Edits to a nanobody against MraZ

The target was the transcriptional regulator MraZ from Bacteroidota.

Target sequence: MNYLIGTYECKIDVKGRVLIPSSLKKQMSSVLSKGFVLKRAVFQNCLELYPINEWEELIKRVNSLNRFKKKNNDFIRRFTAGVKFIEVDNNNRILIPKDLIEFSHIKRDIVFSSSVNIIEIWDKDKYENAIVDSREDFAKLAEEVMGDDNE

Starting nanobody, numbered sequentially rather than by an antibody scheme: EVQLVESGGGVVQPGGSLRLSCAASGFRLSVFPMYWYRQAAGIERELIASILILGNIYYVDSVKGRFTISRDNSENTMYLQMNSLRAEDTGLYYCARRNDLSEDMLRPGPSEIDYWGQGTLVTVSS

In silico complex, binder last:
Amino acid sequence: MNYLIGTYECKIDVKGRVLIPSSLKKQMSSVLSKGFVLKRAVFQNCLELYPINEWEELIKRVNSLNRFKKKNNDFIRRFTAGVKFIEVDNNNRILIPKDLIEFSHIKRDIVFSSSVNIIEIWDKDKYENAIVDSREDFAKLAEEVMGDDNE
Amino acid sequence: EVQLVESGGGVVQPGGSLRLSCAASGFRLSVFPMYWYRQAAGIERELIASILILGNIYYVDSVKGRFTISRDNSENTMYLQMNSLRAEDTGLYYCARRNDLSEDMLRPGPSEIDYWGQGTLVTVSS
Repeated sequence: MNYLIGTYECKIDVKGRVLIPSSLKKQMSSVLSKGFVLKRAVFQNCLELYPINEWEELIKRVNSLNRFKKKNNDFIRRFTAGVKFIEVDNNNRILIPKDLIEFSHIKRDIVFSSSVNIIEIWDKDKYENAIVDSREDFAKLAEEVMGDDNE
Repeated sequence: EVQLVESGGGVVQPGGSLRLSCAASGFRLSVFPMYWYRQAAGIERELIASILILGNIYYVDSVKGRFTISRDNSENTMYLQMNSLRAEDTGLYYCARRNDLSEDMLRPGPSEIDYWGQGTLVTVSS
């Protein structure tokens, strides 16, 4: 699996369609025709776009949860809420469903942000606020995530 | 290039059994919610069974205990095992796919379906 790279600005039209950035199209060329899954992020008001093969692996892990535990069933219900299979159209666009636009607070300007092997889709203003709200918070997070690996 | 092809229909006596198959191509059946509908003459298509991505299964009351939905991911095929057939089970049976992948819709209306098969005819002779 190749890691995806880059952050790209684009616009959504009145029907909810977004042109896939050409650089991301090139990076995903081997999987583009197989389709994607679009879902709500767990920790942020953004969307996650999974190549279908990445979705299949994630579903295998979710499907291994013990269904007799209420906590696991509650997680599954929230995790699968509004999950949609989408295809890229002949004009290299995807359609973002209305309920996912509402969840993510997308207005007109959006950001595609690469996150390891998937893509996050954000309202541009929300994205900018999320990455620059606090330099101090980010420095602490970077230290916590990266600082312990090289002792 | 999504296709759903039903087979296994036929004429059967009351109390008999049939197994319907739905072969899928152009997509992986295991990652979509899948459904069986039937249509009796002069009636709208009605949902009879559902199998969702994470294994939730639903049956309408009229077939519960008699019909079993299943799938074989290696063959990319869904099945409907129909036992103890009755005259009122006569109709055209369709498999159907929904592209909303949530686990929260066991009973979609026909307008929620993005692909239908051609149907296979089941006749339960009196």

The structures and binding outcomes here are all predictions, with no experimental measurements behind them.

1. The R97→W mutant looked like neither a better nor a worse predicted binder than the starting design. In the binder's CDR3, R97 had only grazed target F85. With tryptophan there, the complex could not be modelled reliably, so the tie was weak evidence that the site accepted a large aromatic ring. The starting design remained the current lead.

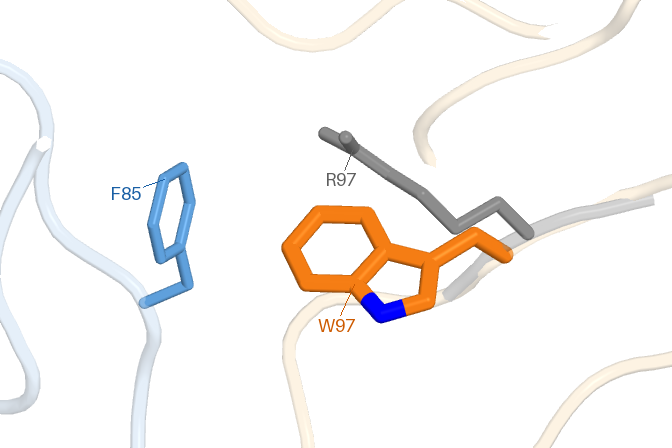
The R97→W edit beside target F85, with the old side chain in gray, the new one in orange and the target in blue. Only one of the repeated predictions is pictured each time, with dashes for its possible hydrogen bonds; the text counts only contacts that most of the models share.

2. Versus the current lead, the S102→M mutant was predicted to be about an equally good binder. The CDR3 serine had brushed target T80, G82 and V83, and methionine did the same. The longer, more hydrophobic side chain apparently found nothing extra to settle into, and the edit was not kept.

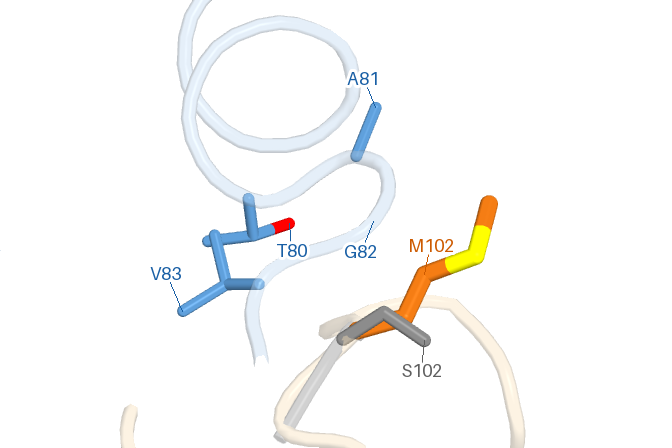
The S102→M edit with target T80, A81, G82 and V83.

3. When it came to R28→G, computed binding stayed about where it was. R28, in CDR1, had formed a salt bridge with target E56, whereas glycine made no lasting contact. That suggested the bridge was worth little, as often happens when water competes for both charges. The current lead kept its arginine.

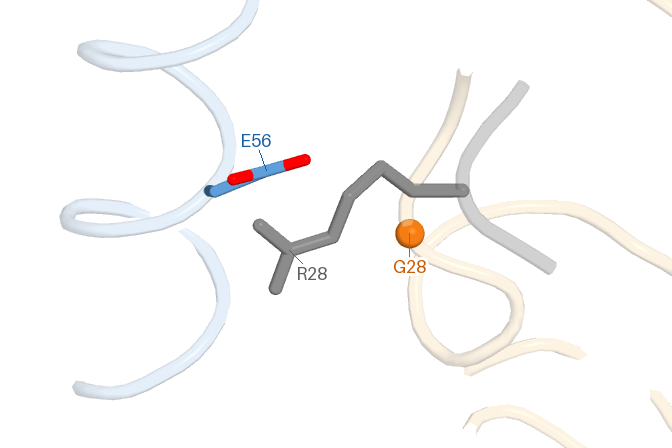
The R28→G edit with target E56.

4. The D100→Q mutant was predicted to bind less strongly than the current lead. D100, in CDR3, had rested against target K84, and the glutamine version gave no trustworthy placement on the target. Removing a negative charge beside a lysine was a plausible cause, although the extra length of glutamine could also have mattered. Aspartate stayed.

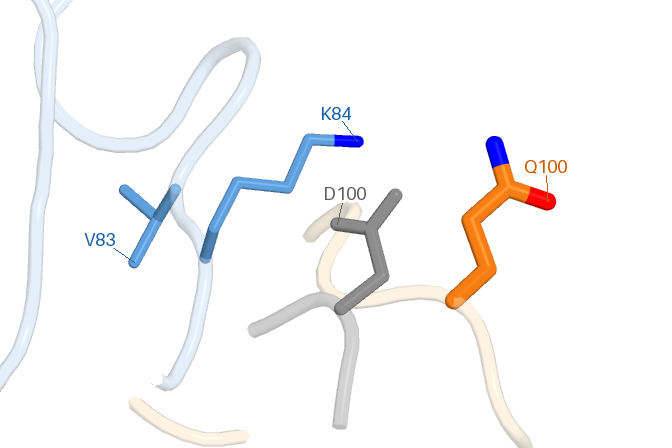
The D100→Q edit with target V83 and K84.

5. L101→Q: a worse binder, by prediction. This CDR3 leucine had packed against target V37, V83 and K84, while its backbone hydrogen-bonded to that of V83. No dependable model of the mutant complex emerged. Glutamine is similar in size, but burying its polar amide against valines would probably have been costly. The edit was dropped.

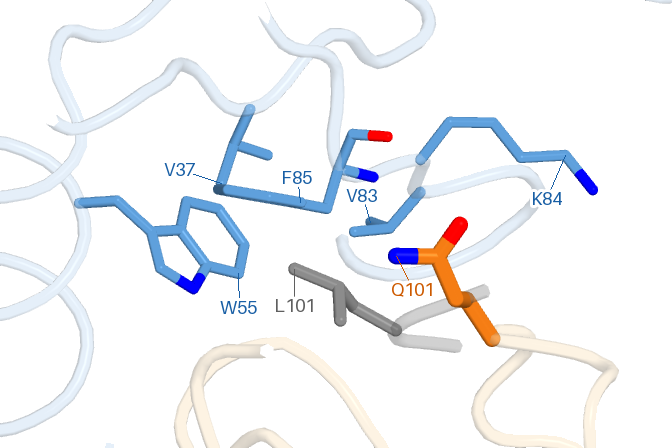
The L101→Q edit with target V37, W55, V83, K84 and F85.

6. The V31→L mutant looked like a better binder than the current lead in the modelling. Both valine and leucine at this CDR1 position lay against I52 and E56 on a helical stretch of the target, and leucine's longer reach may have made the fit snugger. Over in CDR3, binder E103 also gained a backbone hydrogen bond to target T80, so some of the benefit may have come from a small reseating of the nanobody. This mutant became the current lead.

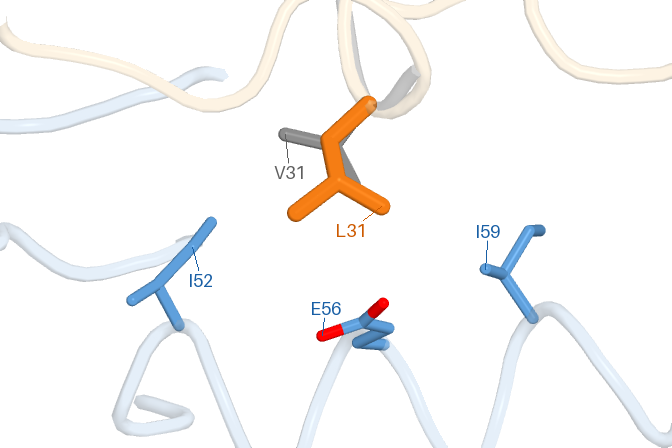
The V31→L edit with target I52, E56 and I59.

7. Versus the current lead, the R97→D mutant was expected to be much the weaker binder. Arginine had made only glancing contact with target F85, and the aspartate version could not be positioned with any certainty. So light a contact did not explain so large a loss. Reversing the charge at the base of CDR3 may have disturbed the loop in a way that uncharged tryptophan had not. The edit was discarded.

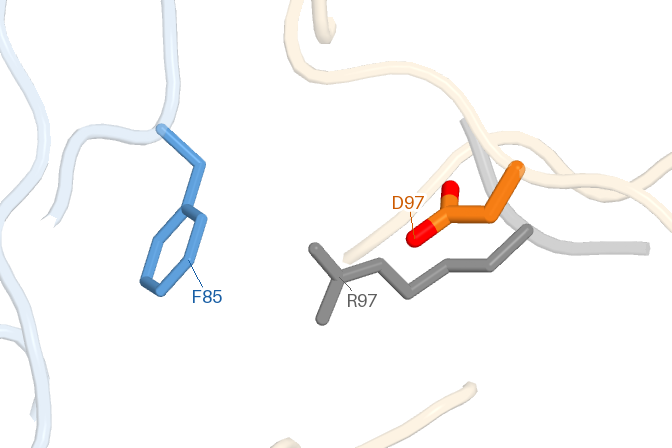
The R97→D edit with target F85.

8. With R97→F, predicted binding to the target got worse. Phenylalanine held no consistent contact, giving up arginine's light touch on target F85. Elsewhere, binder L101 traded target V37 for W55, binder Y115 gained a hydrogen bond to target E87, and binder L54 came away from target I59. These scattered shifts suggested that position 97 influenced how the loops sat. Bulk or loss of charge alone seemed an insufficient explanation, since tryptophan had tied, albeit in the starting design. R97 was retained.

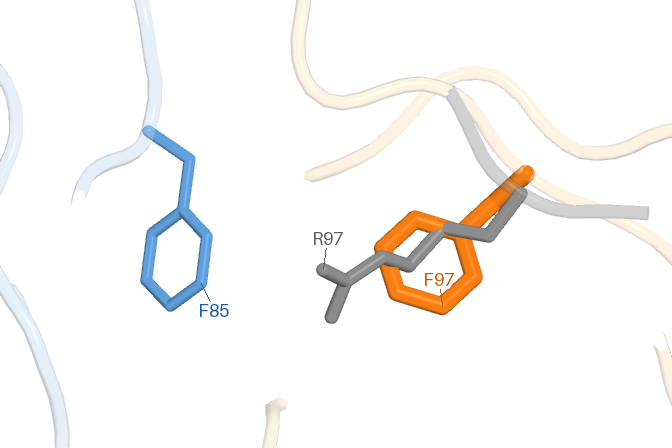
The R97→F edit with target F85.

9. Assessed for binding to the target, the N99→V mutant was computed to hold on far less strongly than the current lead. N99, in CDR3, had packed against target F85 and made a main-chain hydrogen bond with that strand residue. The mutant yielded no credible bound arrangement. Valine has the same backbone groups, but its branched, nonpolar side chain may have disfavored the loop shape that presented them to the strand. Asparagine stayed.

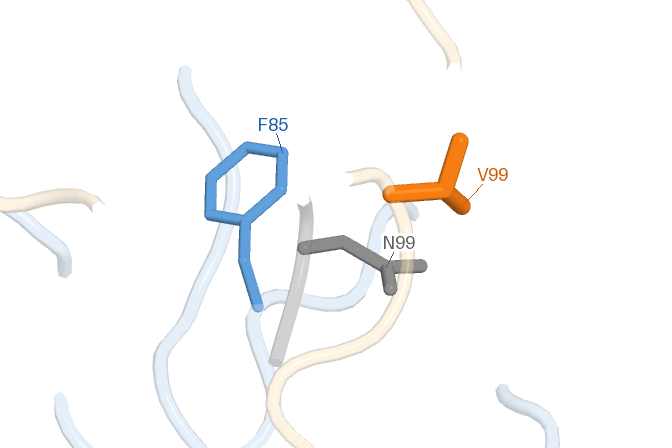
The N99→V edit with target F85.

10. L31→R: a far worse predicted binder. The binder's leucine had lain against target I52 and E56, and with arginine the nanobody had no well-defined position. Pairing with E56 might have seemed attractive, but the result suggested that this spot needed nonpolar packing and could not accommodate a long, charged side chain beside I52. The current lead kept L31.

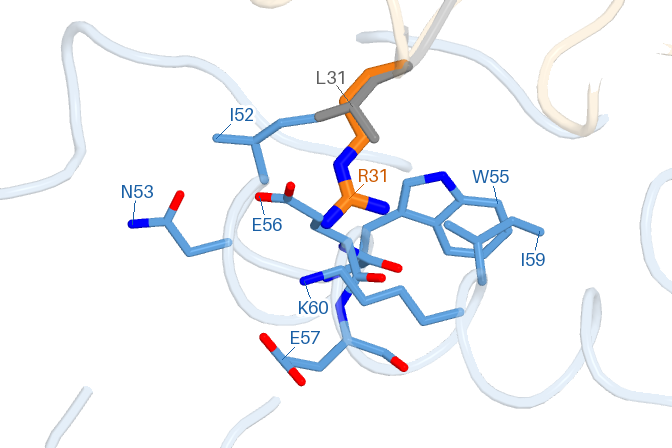
The L31→R mutant laid onto the earlier design's pose, with target residues including I52, W55, E56 and I59.

11. The N56→W mutant looked, in the prediction, like a worse binder than the current lead. Binder N56, in CDR2, had skimmed target R67. Tryptophan reached target N73 as well, but touched both only lightly, and binder I53 lost its packing against target I59. The large ring seemed to have bought marginal contact at the price of a useful hydrophobic one, and it was not carried forward.

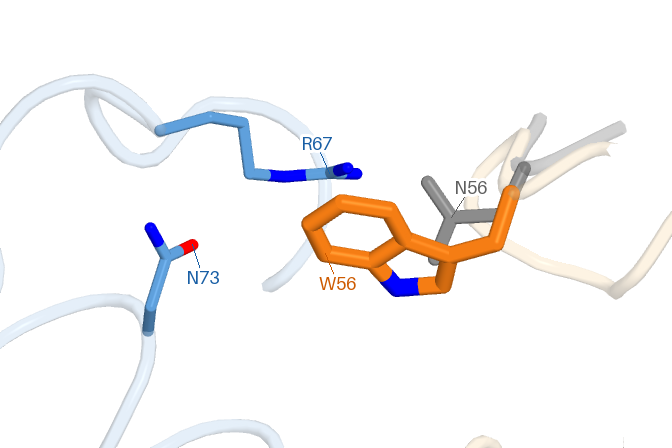
The N56→W edit with target R67 and N73.

12. Versus the current lead, the R98→S mutant was predicted to be the stronger binder. Neither arginine nor serine at this CDR3 position made persistent contact with the target, so the contacts did not account for the gain. Perhaps a small, neutral residue let the loop adopt its bound shape more easily. The current lead now carried V31→L/R98→S.

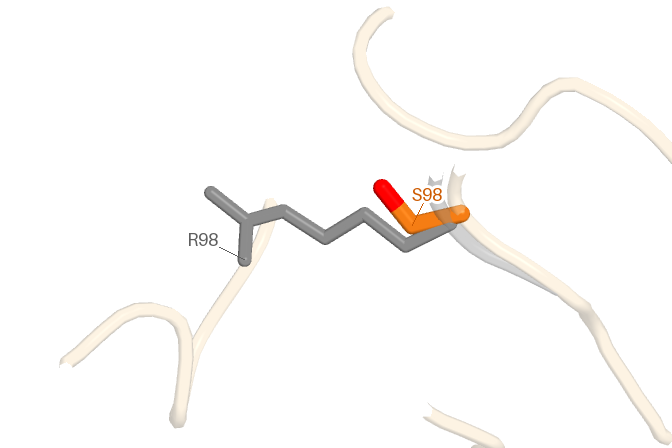
The R98→S edit, with no target residue near enough to be drawn.

13. When it came to L54→H, modelled binding got worse. In the current lead, this CDR2 leucine had packed against target I59 and N63 and made a backbone hydrogen bond to target R67. Histidine gave these up and leaned on target I76 instead, while binder E103 lost its packing against target T80. The flat, more polar ring probably suited the helical surface around I59 less well than an aliphatic side chain. Leucine was kept.

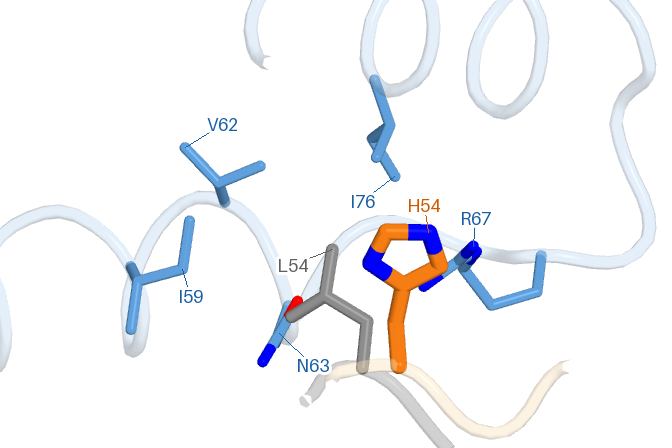
The L54→H edit with target I59, V62, N63, R67 and I76.

14. The L101→V mutant was expected to bind the target less strongly than the current lead. By this stage, the binder's leucine lay against target V37, V83 and F85. Valine preserved the main-chain hydrogen bond and packing with V83 but no longer reached the others, and binder E103 drew back from target I76. Taken with the glutamine result, this implied that the position needed both leucine's nonpolar character and its length. L101 stayed.

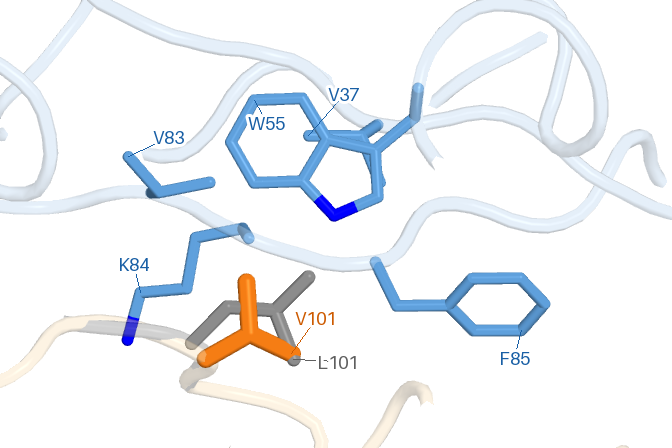
The L101→V edit with target V37, W55, V83, K84 and F85.

15. D104→E: a better binder, as computed. The CDR3 aspartate had made no sustained contact, while the longer glutamate just reached target R77. The opposite charges may have helped, though no salt bridge was seen. Binder L101 also gained packing against target W55 and binder Y115 a hydrogen bond to target E87, while binder E103 lost its packing against target I76. The same gains had accompanied the unfavorable R97→F edit, so they did not by themselves guarantee improvement. The edit joined the current lead.

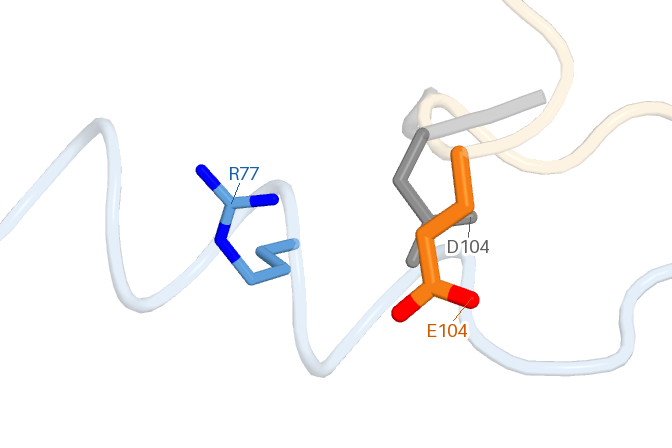
The D104→E edit with target R77.

16. The L31→V mutant, which restored the starting residue, looked like a worse predicted binder than the current lead. Valine still met target E56 but no longer packed against target I52. Binder Y115 lost its hydrogen bond to target E87, and new packing between binder L54 and target I76 evidently did not compensate. Leucine's advantage had thus persisted alongside the CDR3 edits, probably because of its reach, and it was retained.

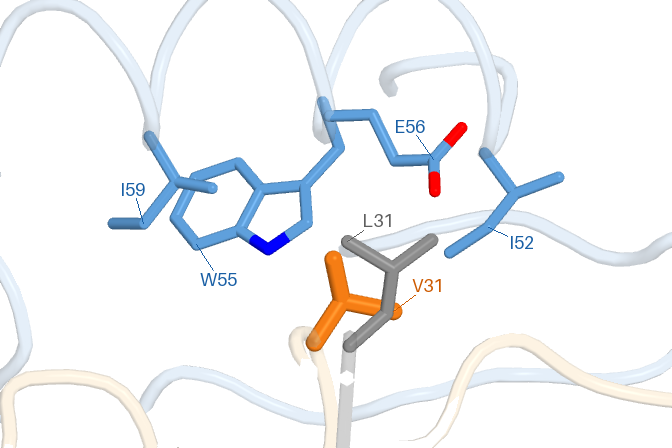
The L31→V edit with target I52, W55, E56 and I59.

The best design overall carried V31→L/R98→S/D104→E. It was predicted to bind far better than the starting nanobody, and its interface was modelled with moderate confidence.

Final sequence: EVQLVESGGGVVQPGGSLRLSCAASGFRLSLFPMYWYRQAAGIERELIASILILGNIYYVDSVKGRFTISRDNSENTMYLQMNSLRAEDTGLYYCARSNDLSEEMLRPGPSEIDYWGQGTLVTVSS

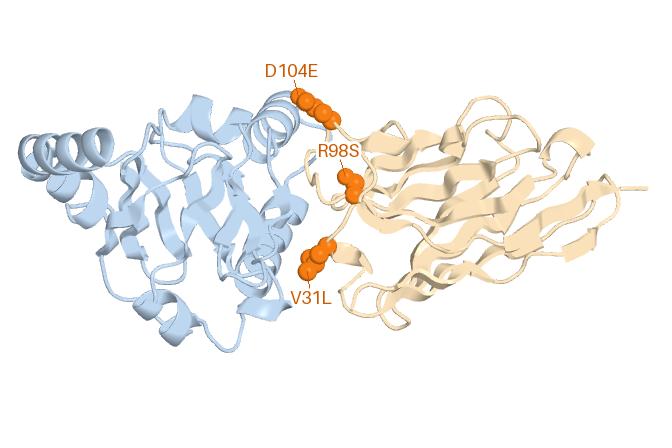
The whole final complex, with the target in pale blue, the binder in pale orange and the side chains that differ from the start as orange spheres.

Against this target, the predictions favored leucine-sized aliphatic side chains at the main packing sites. Binder L31 sat on target I52 and E56, binder L54 on target I59 and N63, and binder L101 on target V37, W55, V83 and F85. They also favored keeping N99 and D100 in the stretch of CDR3 that ran along the target's backbone. There, binder N99 and L101 made main-chain hydrogen bonds with target F85 and V83, respectively, and binder D100 ended up in a salt bridge with target K84. Binder F32, I53, E103 and Y115 made further contacts but were never edited, so their preferences remained untested.

Outside that core, the predictions preferred serine to arginine at binder position 98 and glutamate to aspartate at 104, and were indifferent to glycine at 28 or methionine at 102. They argued against the more polar or charged replacements tried at 31, 54 and 101, shortening 31 or 101 to valine, glutamine at 100, tryptophan at 56 and phenylalanine at 97. The largest predicted losses, and so the edits most worth avoiding, were arginine at 31, valine at 99 and charge reversal at 97.